# Mutating a nanobody against a fungal ADF-H domain

The target is an ADF-H domain-containing protein from Dikarya.

Target sequence: MSSNLYTFSSVVLSNIKKFRFESIKSDSLQASIYKINKDSYEIEQEEIDDDDDIDSVELLVEELPDNQPRYIILSYPYKTNDNRLKTPLVLIYWIPPTTSQQYKMLYAGAVEIFRDKAGVNKLIKIEDEEEFESLDELIKD

Starting nanobody, numbered sequentially along its chain: EVQLVESGGGVVQPGGSLRLSCVASRILYDDDIFAWYRQTPGNQRDWLATIEGGSEIDYADSVKGRFTVSRDNAKNTVYLQMNSLRPEDTALYYCRDQDYDYWGQGTLVTVSS

Computed backbone of the complex, before any changes:
């Protein structure tokens, strides 16, 4: 059994699996955002007003809070140097500069468990919105 | 880096069958997701089929009923059985390992009389 400090509901786990399975059908950018309930330590999927349409990095950044972390499962289209289109699945660990120490500790404690549940190899820590402009480089290596 | 090597392509007449193999250089687990795609020059690639474990399988409408995806974890291999082949199935076929987003280099299938 993994640590029982943090919890994932069966619905959240099912949604992560569904996102992974459906994301490979399209070459478009796709993202889903998750947060931790600070009182219950439950991993929750964030509800978005346009909940199936984060289709650009700009829209993703607009959905992120400026003072709290988030986990993002991102299917990111980019072209390799030899012009092949790839759509790797990555975990973005968003930790903005104004994040409280309590939130920093809360999210640091769960990031590896979340990465395992998300089934992704690449974890990218982003602490500033400007770093999203470098995703191609961060994801390649 | 995981390598994926496709094989089994070739020239076949319409109505014929081919079985493609995708051999991975890593151990396959039941929750790994693999997919098959095909591409013709100058066109976007087409997703064909996805398999997770032995039971979660999905097909594109254009191949449903004619193509079957399967896997053998003991051999680290994913298969695509292609039946009732048509000239429009002529393409480069390649597999994808979703967990690492690795793609094979492909195997050519030509369907012509």
């Amino acid at each position: 059994m993994s640590s029982n400090l943090y919890t994932f509901s069966s619905v959240v786990l099912s949604n992560i699996k569904k996102f992974r399975f459906e994301s490979i059908k399209s070459d478009s950018l796709q993202a889903s955002i998750y947060k931790i309930n600070k009182d219950s330590y439950e991993i929750e999927q964030e509800e978005i007003d346009d909940d199936d349409d984060i289709d650009s990095v700009e829209l993703l950044v607009e959905e992120l809070p400026d003072n709290q972390p988030r986990y993002i499962i991102l299917s990111y289209p980019y072209k390799t140097n030899d012009n092949r289109l790839k759509t790797p699945l990555v975990l973005i660990y968003w930790i903005p500069p104004t994040t409280s120490q309590q939130y920093k500790m809360l999210y640091a404690g769960a990031v590896e468990i979340f990465r395992d549940k998300a089934g992704v190899n690449k974890l990218i820590k982003i602490e500033d919105e400007e770093e999203f402009e470098s995703l191609d480089e961060l994801i390649k290596d | 880096e995981v390598q994926l090597v496709e094989s089994g392509g070739g020239v076949v007449q319409p109505g014929g069958s081919l079985r493609l193999s995708c051999v991975a250089s890593r151990i396959l687990y039941d929750d790994d997701i693999f997919a098959w795609y095909r591409q013709t020059p100058g066109n976007q690639r087409d997703w064909l089929a996805t398999i997770e474990g032995g039971s979660e399988i999905d097909y594109a409408d254009s191949v449903k009923g004619r193509f079957t995806v399967s896997r053998d974890n003991a051999k680290n291999t994913v298969y695509l059985q292609m039946n009732s082949l048509r000239p429009e199935d002529t393409a480069l076929y390649y597999c994808r390992d979703q967990d690492y987003d690795y793609w094979g280099q492909g195997t050519l299938v030509t369907v012509s009389s």

All structures and binding effects here are computed, and none has been tested experimentally.

1. We begin with T50P in CDR2, where the threonine rests against the target's F21 and I24. The predicted interaction loses a great deal of strength against the parent sequence, and no reliable complex emerges. Proline removes a backbone NH and restricts the chain, so it may distort this part of the binding face.

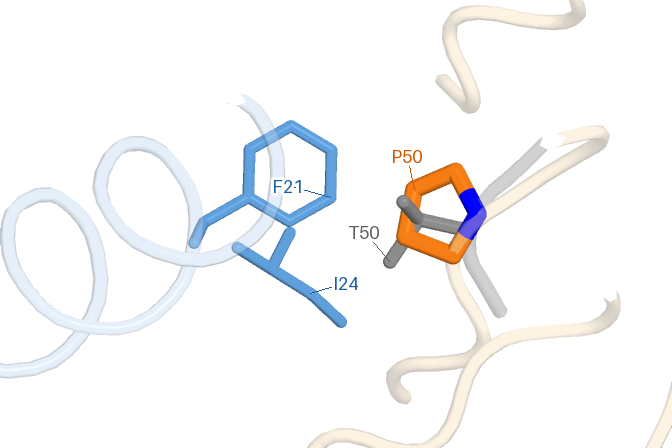
T50P, with the old side chain in gray, the new one in orange, and target F21 and I24 in blue. The close-ups each come from a single predicted structure, whose polar contacts are dashed; only those that persist from model to model count as bonds in the text.

2. D58N and D101G remove two acids. In CDR2, D58 touches target F21 and pairs with K25, though it lies near E22; in CDR3, D101 packs and hydrogen-bonds along target K86–P88. Predicted affinity moves sharply downward, with no convincing placement of the binder. Either acid could matter, since both changed together.

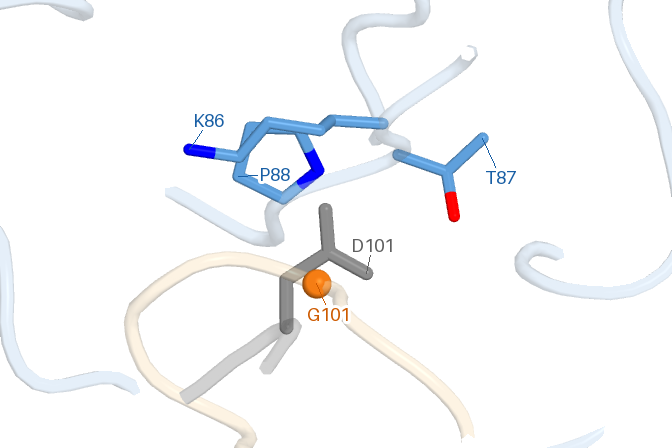
D101G beside target K86, T87 and P88.

3. T50R changes the threonine over target F21 and I24, while R96D replaces a CDR3 arginine that touches target I24 and hydrogen-bonds to T87. In the prediction, the pair appears to compromise binding severely. The docking is too uncertain to read contacts, but crowding at 50 and charge reversal at 96 are both plausible causes.

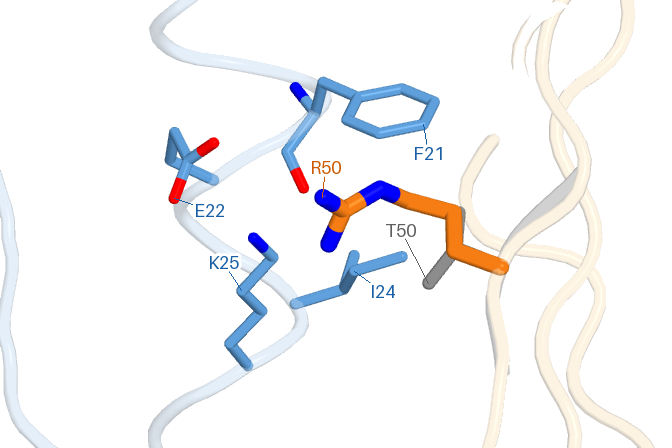
T50R laid onto the parent pose, with target F21, E22, I24 and K25.

4. Next come I33L in CDR1 and E52L in CDR2. I33 lies against target R20 and F21, and E52 touches F21 and forms a salt bridge with target K17. The variant is predicted to perform far better than the parent sequence, and both mutations carry forward. L33 meets R20 and target I24, while L52 packs against K17 and F21. Binder E56 keeps its own salt bridge to K17, and binder D31 and Q98 gain hydrogen bonds to R20. More nonpolar cover probably suits this helix, though neither leucine can be credited alone.

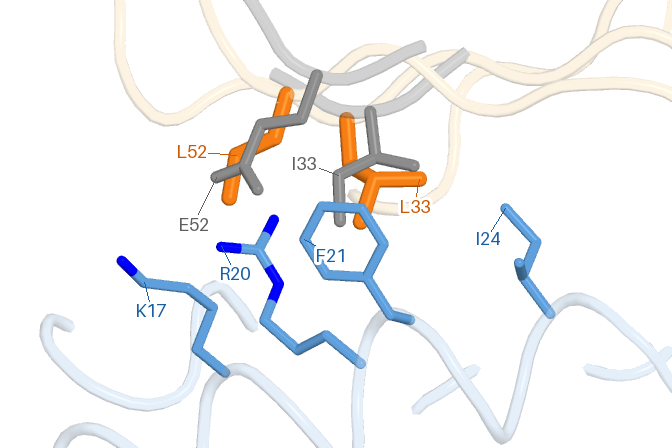
I33L and E52L with target K17, R20, F21 and I24.

5. D31S alters a CDR1 residue whose backbone bonds to target R20, and R96Q replaces the arginine spanning target I24 and T87. The modeled interaction is much weaker than that of the parent sequence, with no dependable binding geometry. Both variants lacking R96 have fared badly, which suggests it matters, although each carries a second mutation.

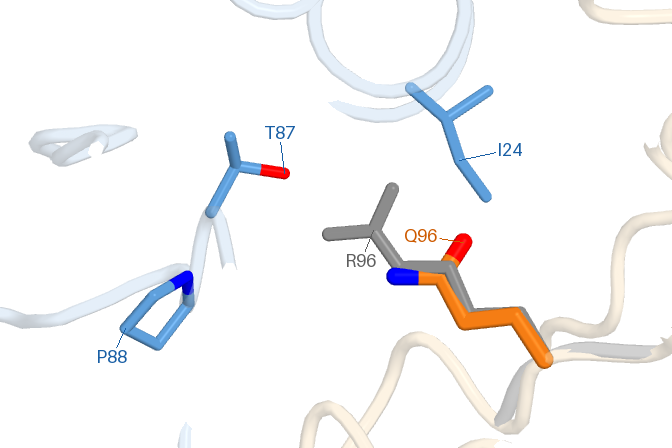
R96Q laid onto the parent pose, with target I24, T87 and P88.

6. E56M removes the CDR2 acid paired with target K17, and Y100L replaces a CDR3 ring lying on target N121. Expected affinity falls steeply, and the binder finds no clear orientation. Losing the remaining salt bridge to K17 is a reasonable suspect, but this step does not isolate it.

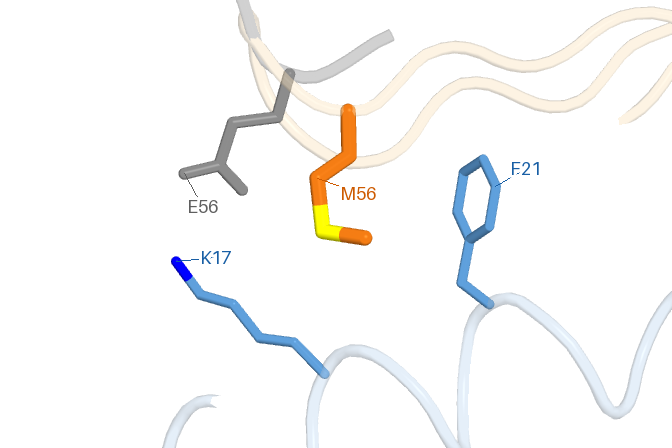
E56M near target K17 and F21.

7. D101N swaps an acid for its amide, where the aspartate touches target K86 and P88 and hydrogen-bonds to K86 and the T87 backbone. This appears to compromise predicted binding badly. N101 retains only the P88 contact, and framework R45 loses its salt bridge to target D27. Because the shape hardly changes, the carboxylate itself seems important, perhaps helped by the nearby positive charge of K86.

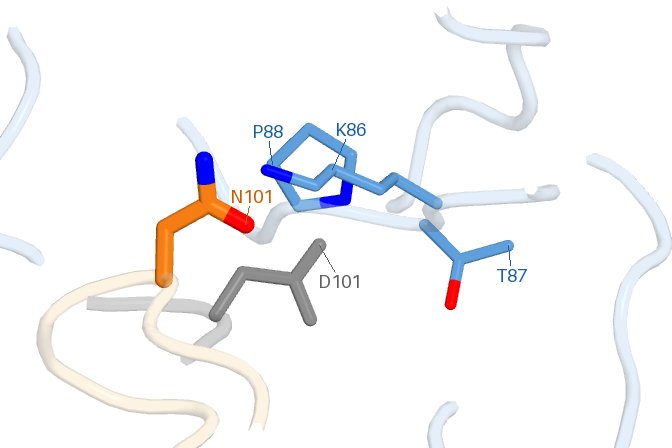
D101N with target K86, T87 and P88.

8. D31N and Y100F alter the residues that meet target R20 through a backbone bond and target N121 through packing, respectively. The variant is computed to perform better than the parent sequence, and both mutations stay. N31 adds hydrogen bonds to R20 and the target's D116 backbone, while F100 touches N121 and target K122. Binder R45 and R96 give up some polar contacts. The new amide bonds may outweigh those losses, although the phenylalanine could also contribute.

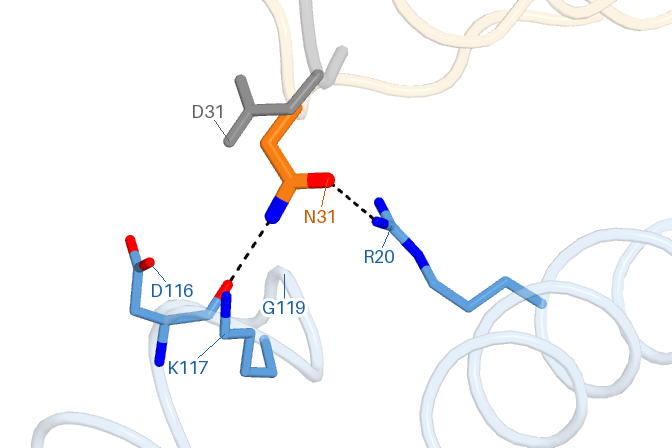
D31N with target R20, D116, K117 and G119.

9. N31S shortens the side chain linking target R20 and D116, and F100R puts a charge where the ring meets target N121 and K122. The predicted interaction loses much of its strength, leaving no trustworthy pose. Serine may be too short to make the link, and arginine may be repelled by K122.

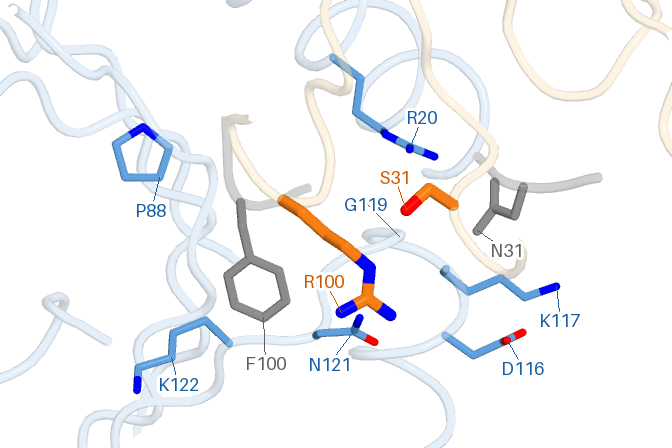
N31S and F100R laid onto the parent pose, with target R20, D116, N121 and K122.

10. D101L replaces the aspartate that lies along target K86–P88 and bonds to the T87 backbone. Modeled affinity moves downward. Leucine touches only P88, as asparagine did, and binder R96 and F100 lose packing against target I24 and N121, respectively. Again the acid seems to help seat CDR3.

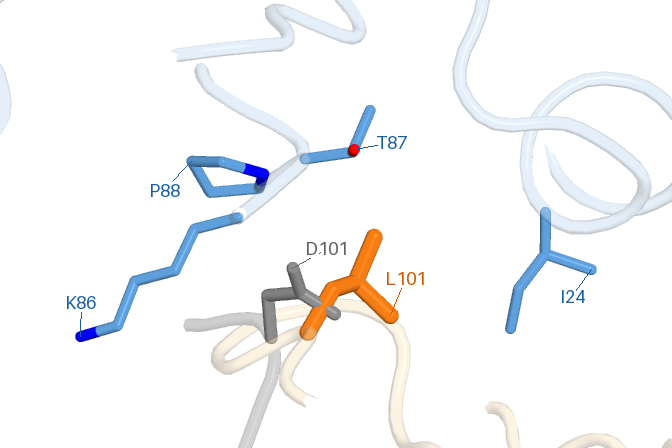
D101L with target I24, K86, T87 and P88.

11. F100L exchanges the ring against target N121 and K122 for a smaller aliphatic group. By prediction it appears neutral, and the parent sequence keeps F100. Leucine only grazes those residues and target K86 and P88, so close packing here probably adds little. That points tentatively to E56M as the trouble in step 6.

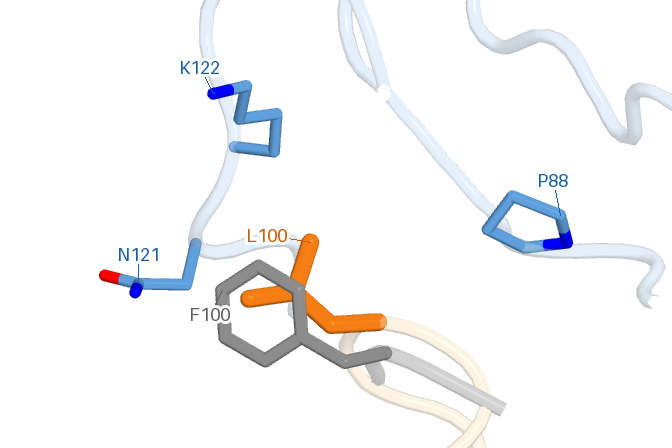
F100L near target P88, N121 and K122.

12. D99F replaces a CDR3 aspartate that touches target N121 and hydrogen-bonds to its backbone and side chain. The variant is predicted to outperform the parent sequence and takes its place. F99 lies across target G119, V120 and N121, while binder R45 and R96 recover hydrogen bonds to the target's L85 backbone and T87, respectively. Broader packing on this loop apparently repays the loss of the aspartate's bonds.

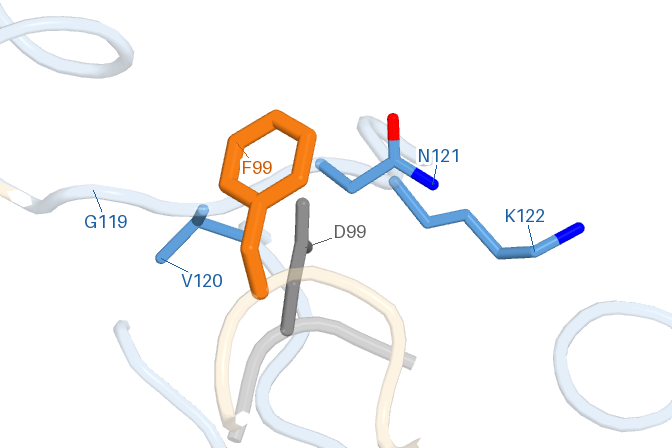
D99F with target G119, V120, N121 and K122.

13. D32Y enlarges a CDR1 residue that just brushes target R20, and L52I moves the branch point of the side chain covering target K17 and F21. The computed interaction loses strength against the parent sequence. Y32 stays peripheral, I52 keeps only F21, and binder N31 loses its side-chain bonds to target R20 and D116. Isoleucine may fit the helix less well, though the tyrosine could also disturb CDR1.

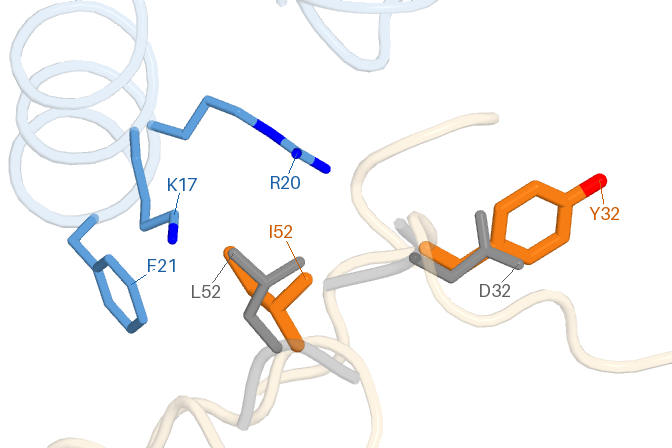
L52I and D32Y with target K17, R20 and F21.

14. Q98W replaces a CDR3 glutamine that hydrogen-bonds to target R20 and S23 and touches I24 and L89. Predicted affinity drops a long way. Tryptophan packs against R20, I24 and L89 but makes none of those bonds, and binder N31 loses its bonds to target R20 and D116. The bulky ring probably disrupts the polar network around R20.

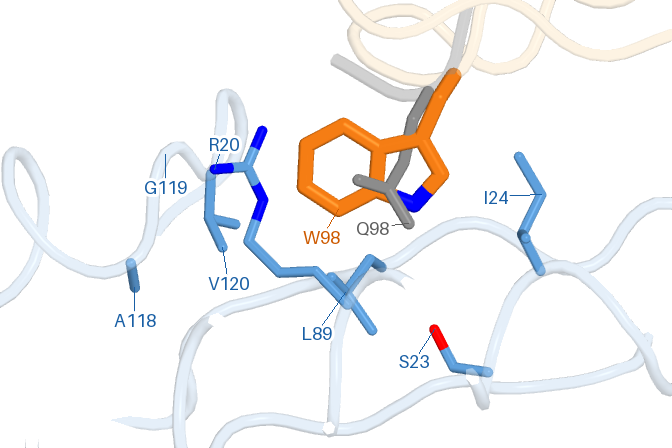
Q98W among target R20, S23, I24 and L89.

15. N31S is now paired with T50Q, altering the amide bonded to target R20 and D116 and the threonine on target F21 and I24. Together they appear to compromise modeled binding. S31 keeps only its backbone bond to R20. Q50 bonds to the F21 backbone and packs against F21 and target K25, but leaves I24. The new contacts seem not to cover the losses, and either mutation may be responsible.

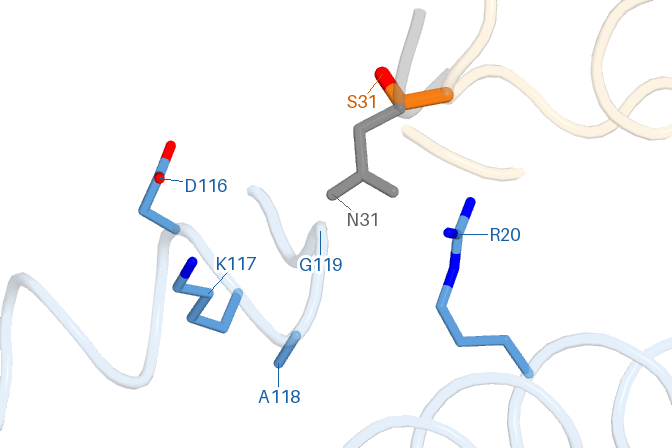
N31S with target R20 and D116–G119.

16. L52Q puts a polar amide in place of the leucine over target K17 and F21. The variant is expected to perform worse than the parent sequence. Glutamine holds only F21, binder D58 slips off that ring, and binder N31 again loses its side-chain bonds. The resemblance to step 13 suggests that leucine's fit against both residues helps position the neighboring loops.

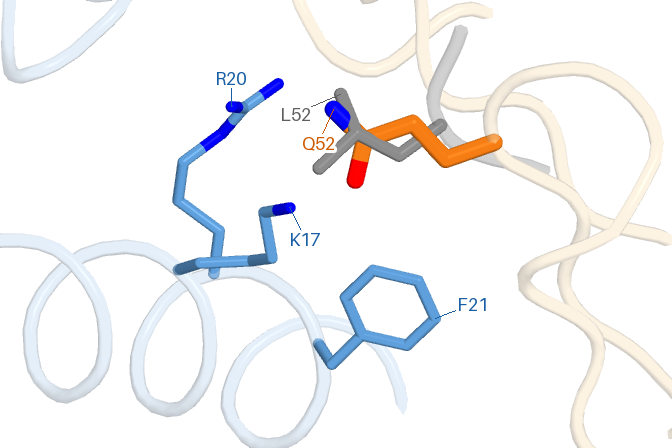
L52Q beside target K17, R20 and F21.

17. T50K lengthens the residue on target F21 and I24, and F100Y restores a hydroxyl to the ring on target N121. The predicted interaction is far weaker than that of the parent sequence. K50 keeps the packing and bonds to the F21 backbone, but brings its charge close to target K25; Y100 still touches N121. Binder N31 and L33 lose contacts with target D116 and R20, respectively. Repulsion and crowding at 50 are likely causes, though the lysine is not tested alone.

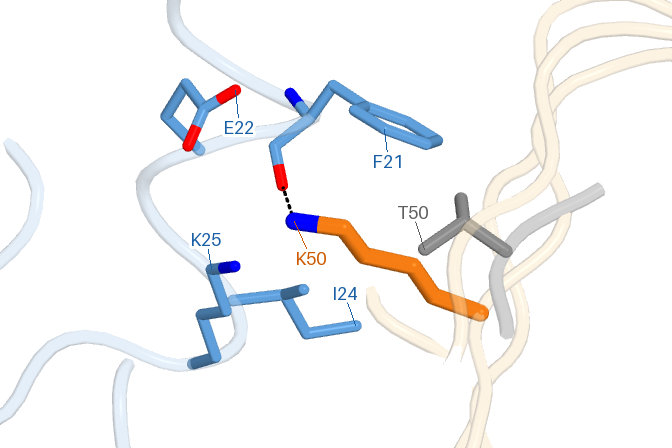
T50K with target F21, E22, I24 and K25.

The best design is the one from step 12, carrying D31N, I33L, E52L, D99F and Y100F. It is predicted to bind far better than the starting nanobody, and its interface is modeled with confidence.

Final sequence: EVQLVESGGGVVQPGGSLRLSCVASRILYDNDLFAWYRQTPGNQRDWLATILGGSEIDYADSVKGRFTVSRDNAKNTVYLQMNSLRPEDTALYYCRDQFFDYWGQGTLVTVSS

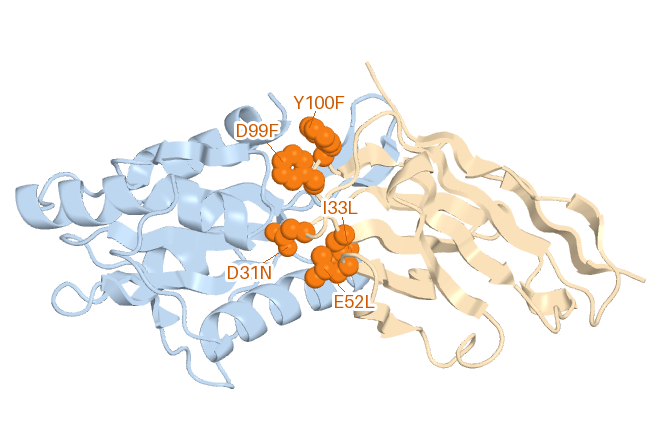
The final complex, with the target in pale blue, the binder in pale orange and the mutated side chains as orange spheres.

The predictions favor a binder that covers the target's K17–K25 helix with well-fitted nonpolar groups. Binder L33, A35, T50 and L52 surround target F21 and I24, flanked by acids at 56 and 58 that pair with target K17 and K25. Target R20 is best served by amides at binder 31 and 98. In CDR3, the models favor R96 and D101 bonding to target T87, and phenylalanine at 99 across the target's G119–N121 loop. Position 100 accepts either phenylalanine or leucine.

The predictions argue against neutralizing binder D101, putting a bulky ring at 98, or giving up leucine at 52 for glutamine. They also disfavor proline at 50. With less certainty, because the mutations came in pairs, they discourage long or basic side chains at 50, serine at 31, and removing the charges of E56 or R96.